# Substitutions in a nanobody against a bacterial four helix bundle protein

The target, a bacterial four helix bundle protein: MGAEIRSHRDLRVWQLGMDLAEKIYAVTAAFPRDELYGLTSQLRRAATSIPANIAEGNARHSTREYARHISIALGSLCEVETFLELSQRLKYGDAHAIAQSLTQLAGEGRMLRGLHKSLLTKLRPTTGPNHQPPATSHQPPATSHQPPATSH

The starting nanobody, numbered sequentially along its chain: QVQLQESGGGLVQPGGSLRLSCAASGFTGSIYAMGWFRQAPGKEREFVAASIIRFNITNYADSVKGRFTISTDNAKNTVYLQMNSLNSGDTAVYYCAATTRPTYNTGDAKEFSYWGQGTQVTVSS

Predicted complex (target, then binder):
């Protein structure tokens, strides 16, 4: 038994993010040469940002900073998805490989969203005597609630 | 030693078909990508088609897309180029190329470390 999370290398979400980034490099190798500094560059930057932010977030001692980096990774994942769908419309690259990559992205996205939700749950304040969601709608813990005054 | 051996070249009429083969031997590691380039007299060598073996990703030059098909037989370390609807612009020496390193632009001949001797394809009326 002995396996435990010691670094980002033990995280499945990071491992799959690295596999995806490697595949994006191969997918974009079939794109037109004129896109080397255009769509190819944008895809590769976004794809590498996913595992990079997972690794950086994992290295932080703050759950808040970890969650922030996972949010950045999710943003980069959406960029990769967008650029791959654009590539389909432009008829760039190998259509089957792009479709497979989009499926891999969906899986990575589910794992990242699950991780992000778990981290946000750890950040919720405990309900206690000084918790004041005053109000009329939902209860944002970090802001004082000030319903519109109706009193005199 | 590492060798790439092309075969299947020849003379064909316009509109005809030809199938090129390239057998790779002597490689100690996995081949990452194999492809085809061609050179007509007095012209620069140009990209035709390539396959990234590990991911089964193919790429074609615009001038041959829809007419040529690259395929591989991984058990034999062999790549094929099926050429249909040939025209006089396809006349050239066709070279097989391979690399064992990841290729980040399959249309760039500089990404390929190993080259065959070439096989002549002539399309004549």
């Amino acid at each position: 038994m002995g396996a435990e999370i010691r670094s980002h290398r033990d995280l499945r979400v990071w491992q799959l993010g690295m596999d995806l980034a490697e595949k994006i490099y191969a997918v974009t190798a079939a794109f037109p040469r004129d896109e080397l500094y255009g769509l190819t560059s944008q895809l590769r930057r976004a794809a590498t940002s996913i595992p990079a932010n997972i690794a950086e977030g994992n290295a932080r001692h703050s759950t808040r900073e970890y969650a922030r980096h996972i949010s950045i990774a999710l943003g980069s994942l959406c960029e990769v998805e967008t650029f791959l769908e654009l590539s389909q419309r432009l008829k760039y690259g190998d259509a089957h490989a792009i479709a497979q990559s989009l499926t891999q992205l969906a899986g990575e996205g589910r794992m990242l969203r699950g991780l992000h939700k778990s981290l946000l749950t750890k950040l919720r304040p405990t309900t206690g005597p000084n918790h004041q969601p005053p109000a009329t709608s939902h209860q944002p813990p970090a802001t004082s609630h000030q319903p519109p005054a109706t009193s005199h | 030693q590492v060798q790439l051996q092309e075969s299947g070249g020849g003379l064909v009429q316009p509109g005809g078909s030809l199938r090129l083969s390239c057998a790779a031997s002597g490689f100690t590691g996995s081949i990452y990508a194999m492809g085809w380039f061609r050179q007509a007299p007095g012209k620069e060598r140009e990209f035709v088609a390539a396959s990234i073996i590990r991911f089964n990703i193919t790429n074609y030059a615009d001038s041959v897309k829809g007419r040529f098909t690259i395929s591989t037989d991984n058990a034999k370390n062999t790549v094929y180029l099926q050429m249909n609807s040939l025209n006089s612009g396809d006349t050239a020496v066709y070279y097989c190329a391979a690399t064992t390193r990841p290729t980040y632009n399959t249309g760039d001949a500089k990404e390929f470390s190993y080259w065959g001797q070439g096989t002549q394809v002539t399309v004549s009326s």

All structures and binding effects here were predicted from computer models, not measured.

## p.Ile57Val and p.Thr106Tyr

In the starting design, the first template, CDR2 residue Ile57 lay against target Ala26, Val27 and Ala97, while Thr106 in CDR3 hydrogen-bonded to the backbone of target Ala29. With both substitutions in place, predicted engagement of the target was far worse, and the template stayed.

Val57 kept the same partners. Tyr106 touched Ala29 without the hydrogen bonds, and binder Asp108 lost its salt bridge to target Arg33, although binder Arg54 gained one to target Asp19. Either substitution could have been responsible.

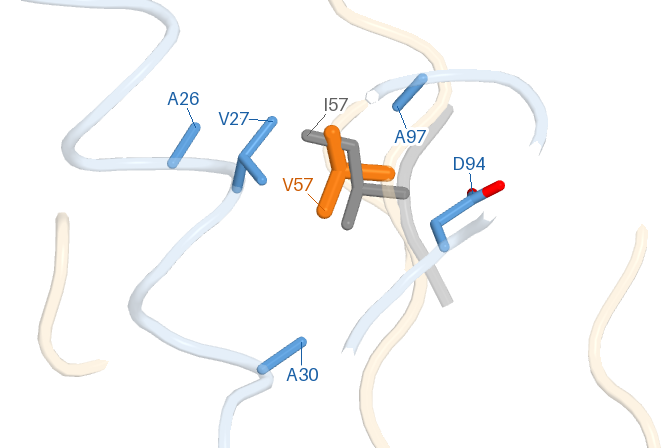
p.Ile57Val beside target Ala26, Val27 and Ala97, with the old side chain gray, the new one orange and target residues blue. Throughout, dashed lines are the polar contacts of just the one model drawn; the text counts only contacts that most of the models share.

## p.Asn59Tyr

Asn59 in CDR2 rested on target Ala30. One would expect this variant to bind far more weakly than the template, and it was discarded. It could not be placed reliably on the target, perhaps because an aromatic ring needs more room than this site offers.

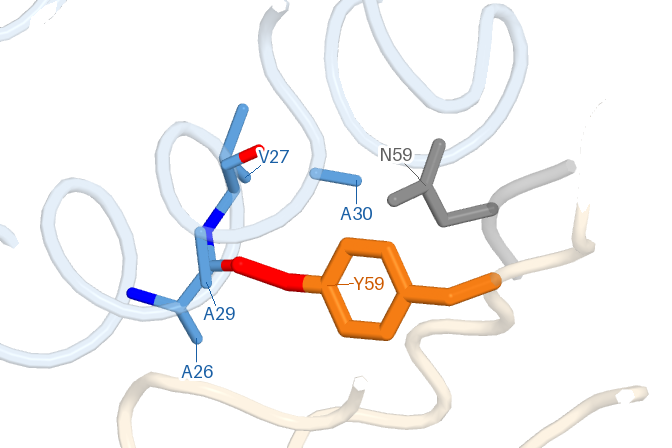
p.Asn59Tyr near target Ala29 and Ala30.

## p.Asn105Ile and p.Asp108Glu

In CDR3, Asn105 only grazed target Ala29 and Arg33, and Asp108 formed a salt bridge with Arg33. The pair was predicted to enhance affinity and became the template.

A backbone hydrogen bond to Ala29 now came from Ile105, while binder Thr106 gave up its bonds there and settled against Arg33. The longer Glu108 lay along Arg33 and kept the salt bridge. Binder Glu111 also paired with Arg33, and binder Tyr104 reached Ala29. The loop seemed to fit better, but neither substitution could be credited alone.

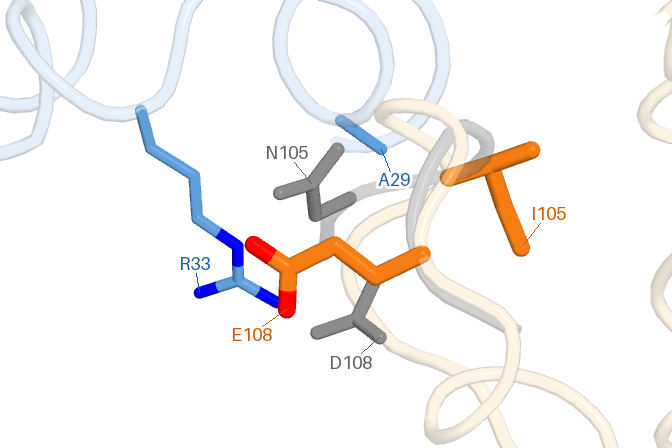
p.Asn105Ile and p.Asp108Glu near target Ala29 and Arg33, with the old binder laid onto the new pose.

## p.Ile52Asn

Ile52 in CDR2 made a nonpolar contact with target Ala26. The variant was predicted to lose much of the template's affinity and was dropped. No dependable binding geometry emerged. An amide facing an alanine methyl group would probably shed water without gaining a hydrogen bond in return.

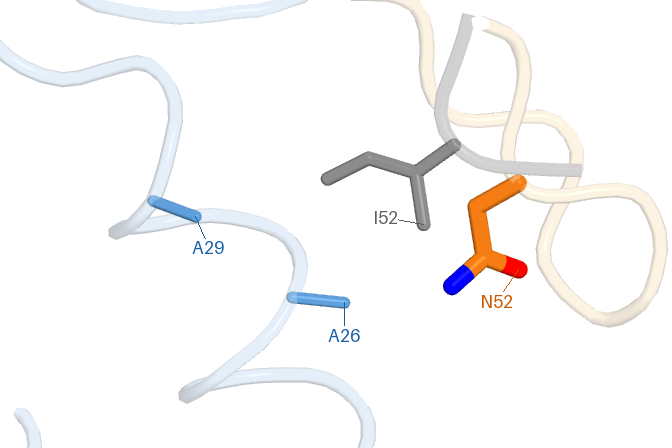
p.Ile52Asn beside target Ala26 and Ala29.

## p.Ile52Phe

Here the same isoleucine over target Ala26 became aromatic. When this was applied to the template, computed binding went down sharply, so Ile52 remained.

Phe52 reached both Ala26 and Ala29, and binder Arg54 gained a salt bridge to target Asp19, but binder Thr106 and Glu108 no longer lay against target Arg33. The larger ring may have disturbed the seating of CDR3.

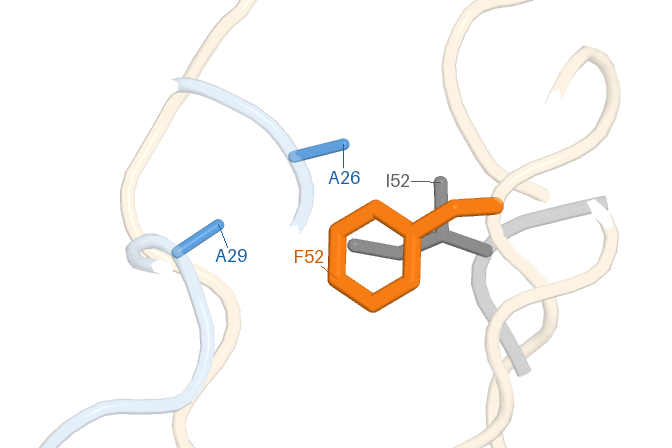
p.Ile52Phe beside target Ala26 and Ala29.

## p.Tyr104Val

Tyr104 in CDR3 spanned target Ala29, Arg33, Leu36 and Arg44. With valine introduced, predicted affinity fell steeply, and the template was kept. The variant's position on the target was uncertain. Valine probably could not cover a patch formed by leucine and the long stems of arginines, which suits a broad ring.

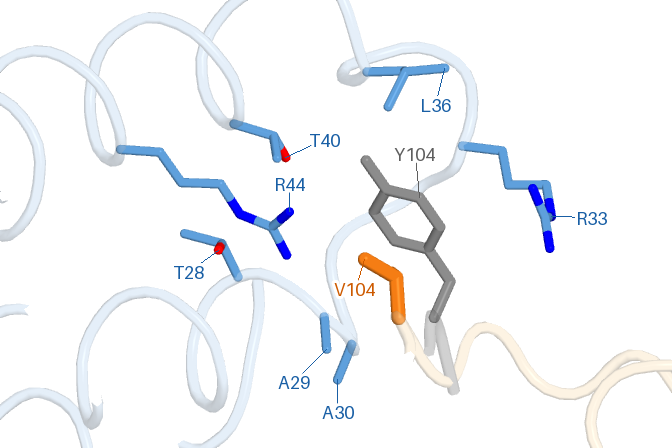
p.Tyr104Val laid onto the earlier design's pose, near target Ala29, Arg33, Leu36 and Arg44.

## p.Arg54Tyr

Arg54 in CDR2 formed a salt bridge with target Glu22. With tyrosine in place, the target was engaged far less well in the prediction, and the variant was set aside. The model found no convincing arrangement, plausibly because a neutral ring cannot supply the positive charge that complements Glu22.

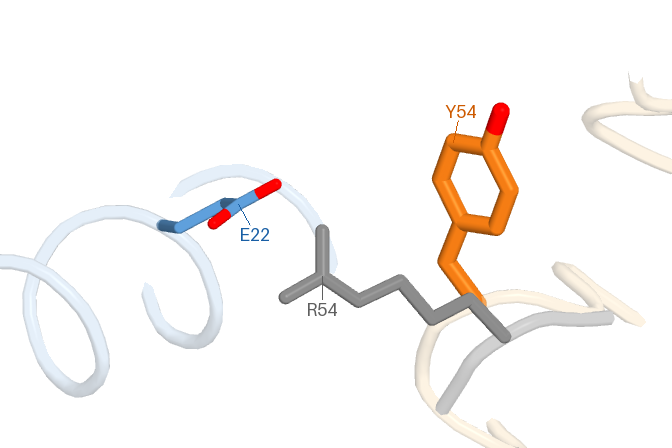
p.Arg54Tyr laid onto the earlier design's pose, beside target Glu22.

## p.Ile52Phe and p.Tyr104Gln

Binder Ile52 touched target Ala26, and binder Tyr104 covered target Ala29, Arg33, Leu36 and Arg44. One would expect much weaker binding from this variant than from the template, which stayed.

Phe52 spread over Ala26, Ala29 and Ala30. Gln104 touched Ala29 and Leu36 and hydrogen-bonded to Arg44 and the Ala29 backbone, but binder Thr106 and Glu108 again lost their close fit against Arg33. Because p.Ile52Phe had fared badly alone, the effect of glutamine remained unclear.

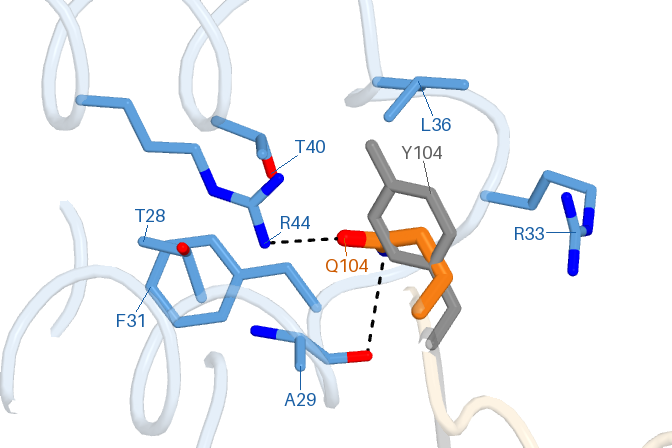
p.Tyr104Gln among target Ala29, Arg33, Leu36 and Arg44.

## p.Ile57Tyr

Binder Ile57 occupied the nonpolar patch of target Ala26, Val27 and Ala97. Tyrosine was predicted to reduce affinity greatly and was not carried forward.

Tyr57 touched the same residues, and binder Tyr104 added a contact with target Thr40. These contacts did not explain the loss, though a flat ring may fit the patch less snugly than isoleucine.

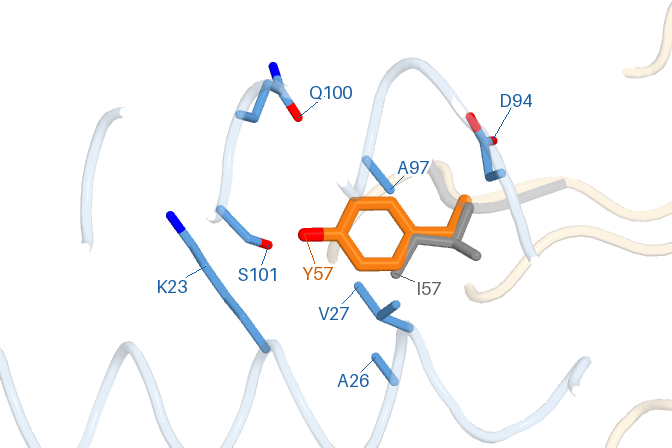
p.Ile57Tyr against target Ala26, Val27 and Ala97.

## p.Tyr32Phe and p.Tyr104Ser

Tyr32 in CDR1 brushed target Ala26 and Ala29, whereas binder Tyr104 lay across target Ala29, Arg33, Leu36 and Arg44. The variant was expected to lose a great deal of affinity, leaving the template unchanged.

Phe32 made no lasting contact, and Ser104 merely skimmed Ala29. Target Ala30 now met binder Ile105 instead of Asn59. Losing the ring at 104 was the likelier cause, given the valine result, but the substitutions were not separated.

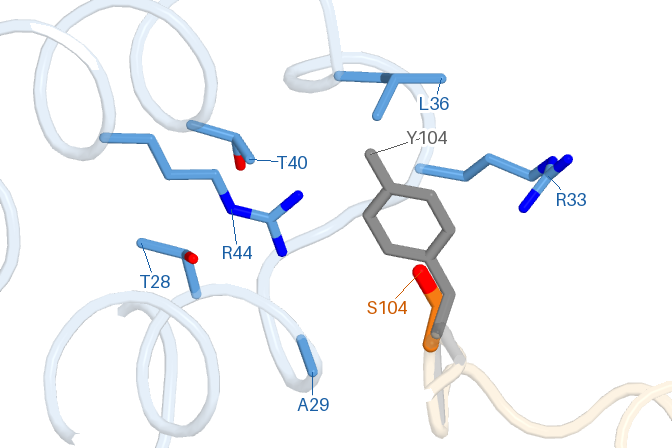
p.Tyr104Ser near target Ala29, Arg33, Leu36 and Arg44.

## p.Phe55Leu and p.Ile57Val

In CDR2, Phe55 lay over target Glu22, Lys23 and Ala26, next to Ile57 on Ala26, Val27 and Ala97. When both were replaced, modelled binding dropped heavily, and the pair was rejected. The complex could not be modelled with confidence. Shrinking both side chains may have removed too much nonpolar surface, though their individual shares were unknown.

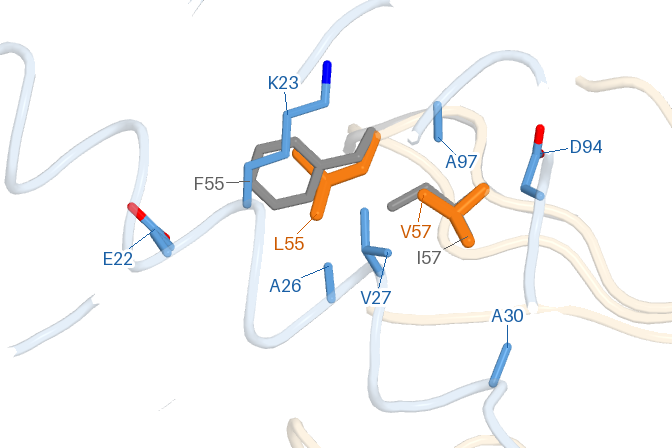
p.Phe55Leu and p.Ile57Val laid onto the earlier design's pose, near target Glu22, Lys23, Ala26, Val27 and Ala97.

## p.Ile57Thr

This substitution put a hydroxyl group where binder Ile57 met target Ala26, Val27 and Ala97. With it introduced, computed affinity fell far below the template's, so isoleucine stayed.

Thr57 kept Val27 and Ala97 but lost Ala26. Binder Tyr104 exchanged target Arg44 for Thr40, and binder Arg54 gained a salt bridge to target Asp19. Together with the tyrosine result, this suggested a site sensitive to both shape and polarity.

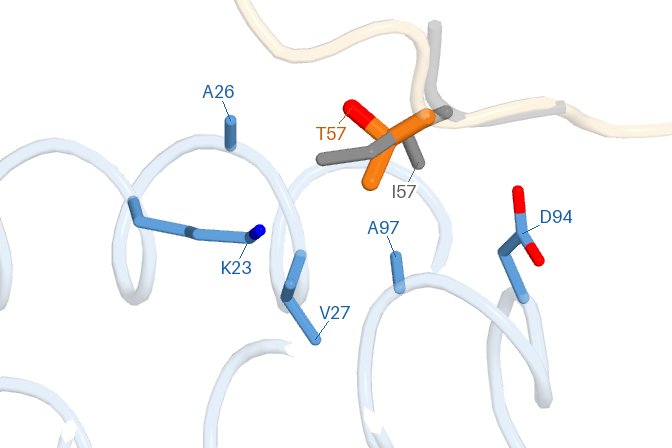
p.Ile57Thr near target Ala26, Val27 and Ala97.

## p.Tyr32His and p.Arg54Gly

Binder Tyr32 lightly touched target Ala26 and Ala29, and binder Arg54 paired with target Glu22. With these substitutions in place, predicted engagement was far poorer, and neither was kept. No trustworthy placement was found. Glycine removed the charge and could have loosened CDR2, although histidine may also have contributed.

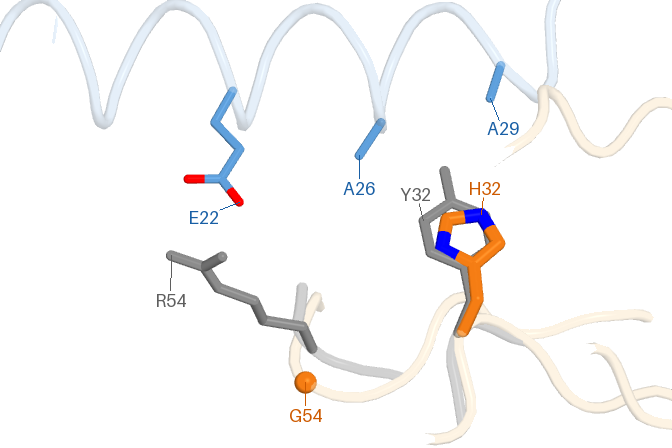
p.Tyr32His and p.Arg54Gly laid onto the earlier design's pose, near target Glu22, Ala26 and Ala29.

## p.Phe55Val

Binder Phe55, which covered target Glu22, Lys23 and Ala26, was now changed alone. One would expect the variant to bind far less tightly, and the template was retained. Its binding mode was unresolved. A short, branched side chain probably could not replace a ring lying across the aliphatic portions of Glu22 and Lys23.

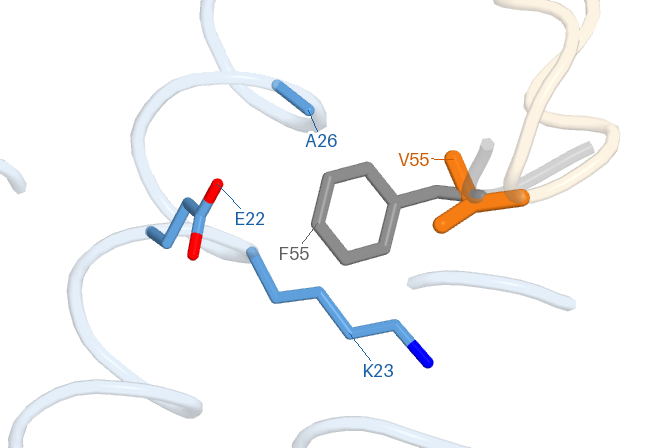
p.Phe55Val laid onto the earlier design's pose, near target Glu22, Lys23 and Ala26.

## p.Arg54Lys

Binder Arg54 was the salt-bridge partner of target Glu22. Lysine was predicted to enhance affinity, and this variant became the template.

Lys54 preserved the salt bridge and also nestled against Glu22. Unlike tyrosine or glycine, it kept the positive charge, and its slimmer end may have allowed a closer fit than arginine's.

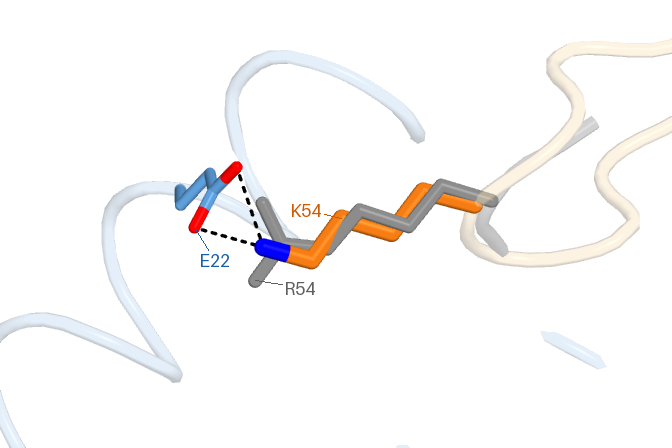
p.Arg54Lys beside target Glu22.

## p.Thr106Tyr

In the current template, binder Thr106 leaned on target Arg33. The variant was predicted to gain affinity and was adopted as the template.

Tyr106 stayed against Arg33, a favorable kind of partner for an aromatic ring. Binder Tyr104 gained a hydrogen bond to target Arg44 and binder Ile105 reached target Ala30, while binder Glu111 lost its salt bridge to Arg33. The same substitution had fared badly in the first variant, where it came with p.Ile57Val and Thr106 had still been bonded to Ala29. Either difference might explain the reversal.

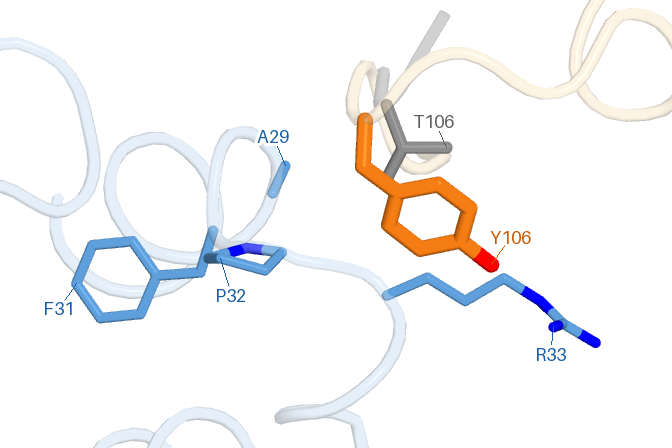
p.Thr106Tyr near target Ala29, Pro32 and Arg33.

## p.Ile105Val

Binder Ile105 made a backbone hydrogen bond with target Ala29 and touched Ala30. When valine was applied, predicted binding went down markedly, and the template stood.

Val105 made only a glancing contact with Ala29. Binder Tyr104 lost its hold on target Arg44, and binder Tyr106 left target Arg33. Isoleucine's extra carbon apparently helped position this whole stretch of CDR3.

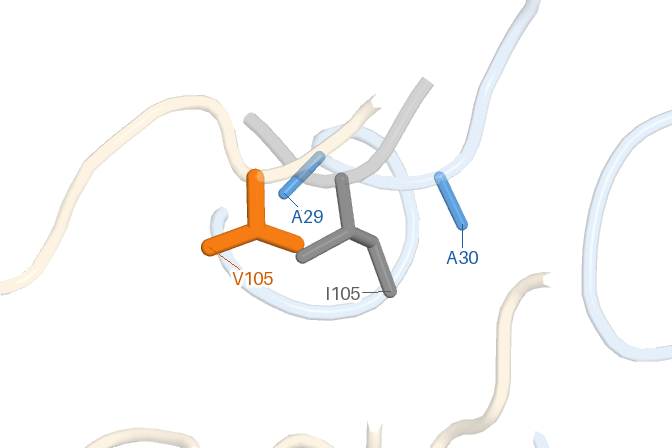
p.Ile105Val beside target Ala29 and Ala30.

## The final design and what the target wants

The best design carried p.Arg54Lys, p.Asn105Ile, p.Thr106Tyr and p.Asp108Glu. Its interface was modelled with confidence, and it was predicted to bind far better than the starting nanobody.

Its sequence: QVQLQESGGGLVQPGGSLRLSCAASGFTGSIYAMGWFRQAPGKEREFVAASIIKFNITNYADSVKGRFTISTDNAKNTVYLQMNSLNSGDTAVYYCAATTRPTYIYGEAKEFSYWGQGTQVTVSS

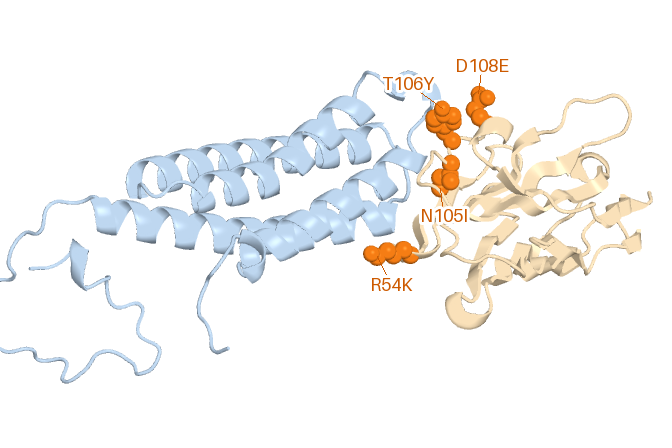
The whole final complex, with the target pale blue, the binder pale orange and side chains that differ from the start as orange spheres.

In CDR2, the predictions favored a positive charge at 54, preferably lysine, facing target Glu22, and the Phe55 ring over target Glu22, Lys23 and Ala26. They favored isoleucine at 52 and 57 for the nonpolar surface of target Ala26, Val27 and Ala97, and compact Asn59 over tyrosine at target Ala30. Binder Thr58 hydrogen-bonded to target Asp94 but was never varied.

In CDR3, they favored Tyr104 across target Ala29, Leu36 and Arg44, Ile105 at target Ala29 and Ala30, and Tyr106 with an acidic residue at 108 against target Arg33. Binder Lys110 placed a like charge near Arg33, a possible liability that went untested.

The predictions argued against aromatic bulk at 52, 57 or 59, polar replacements at 52 or 57, loss of the charge at 54, and smaller side chains at 55, 104 or 105.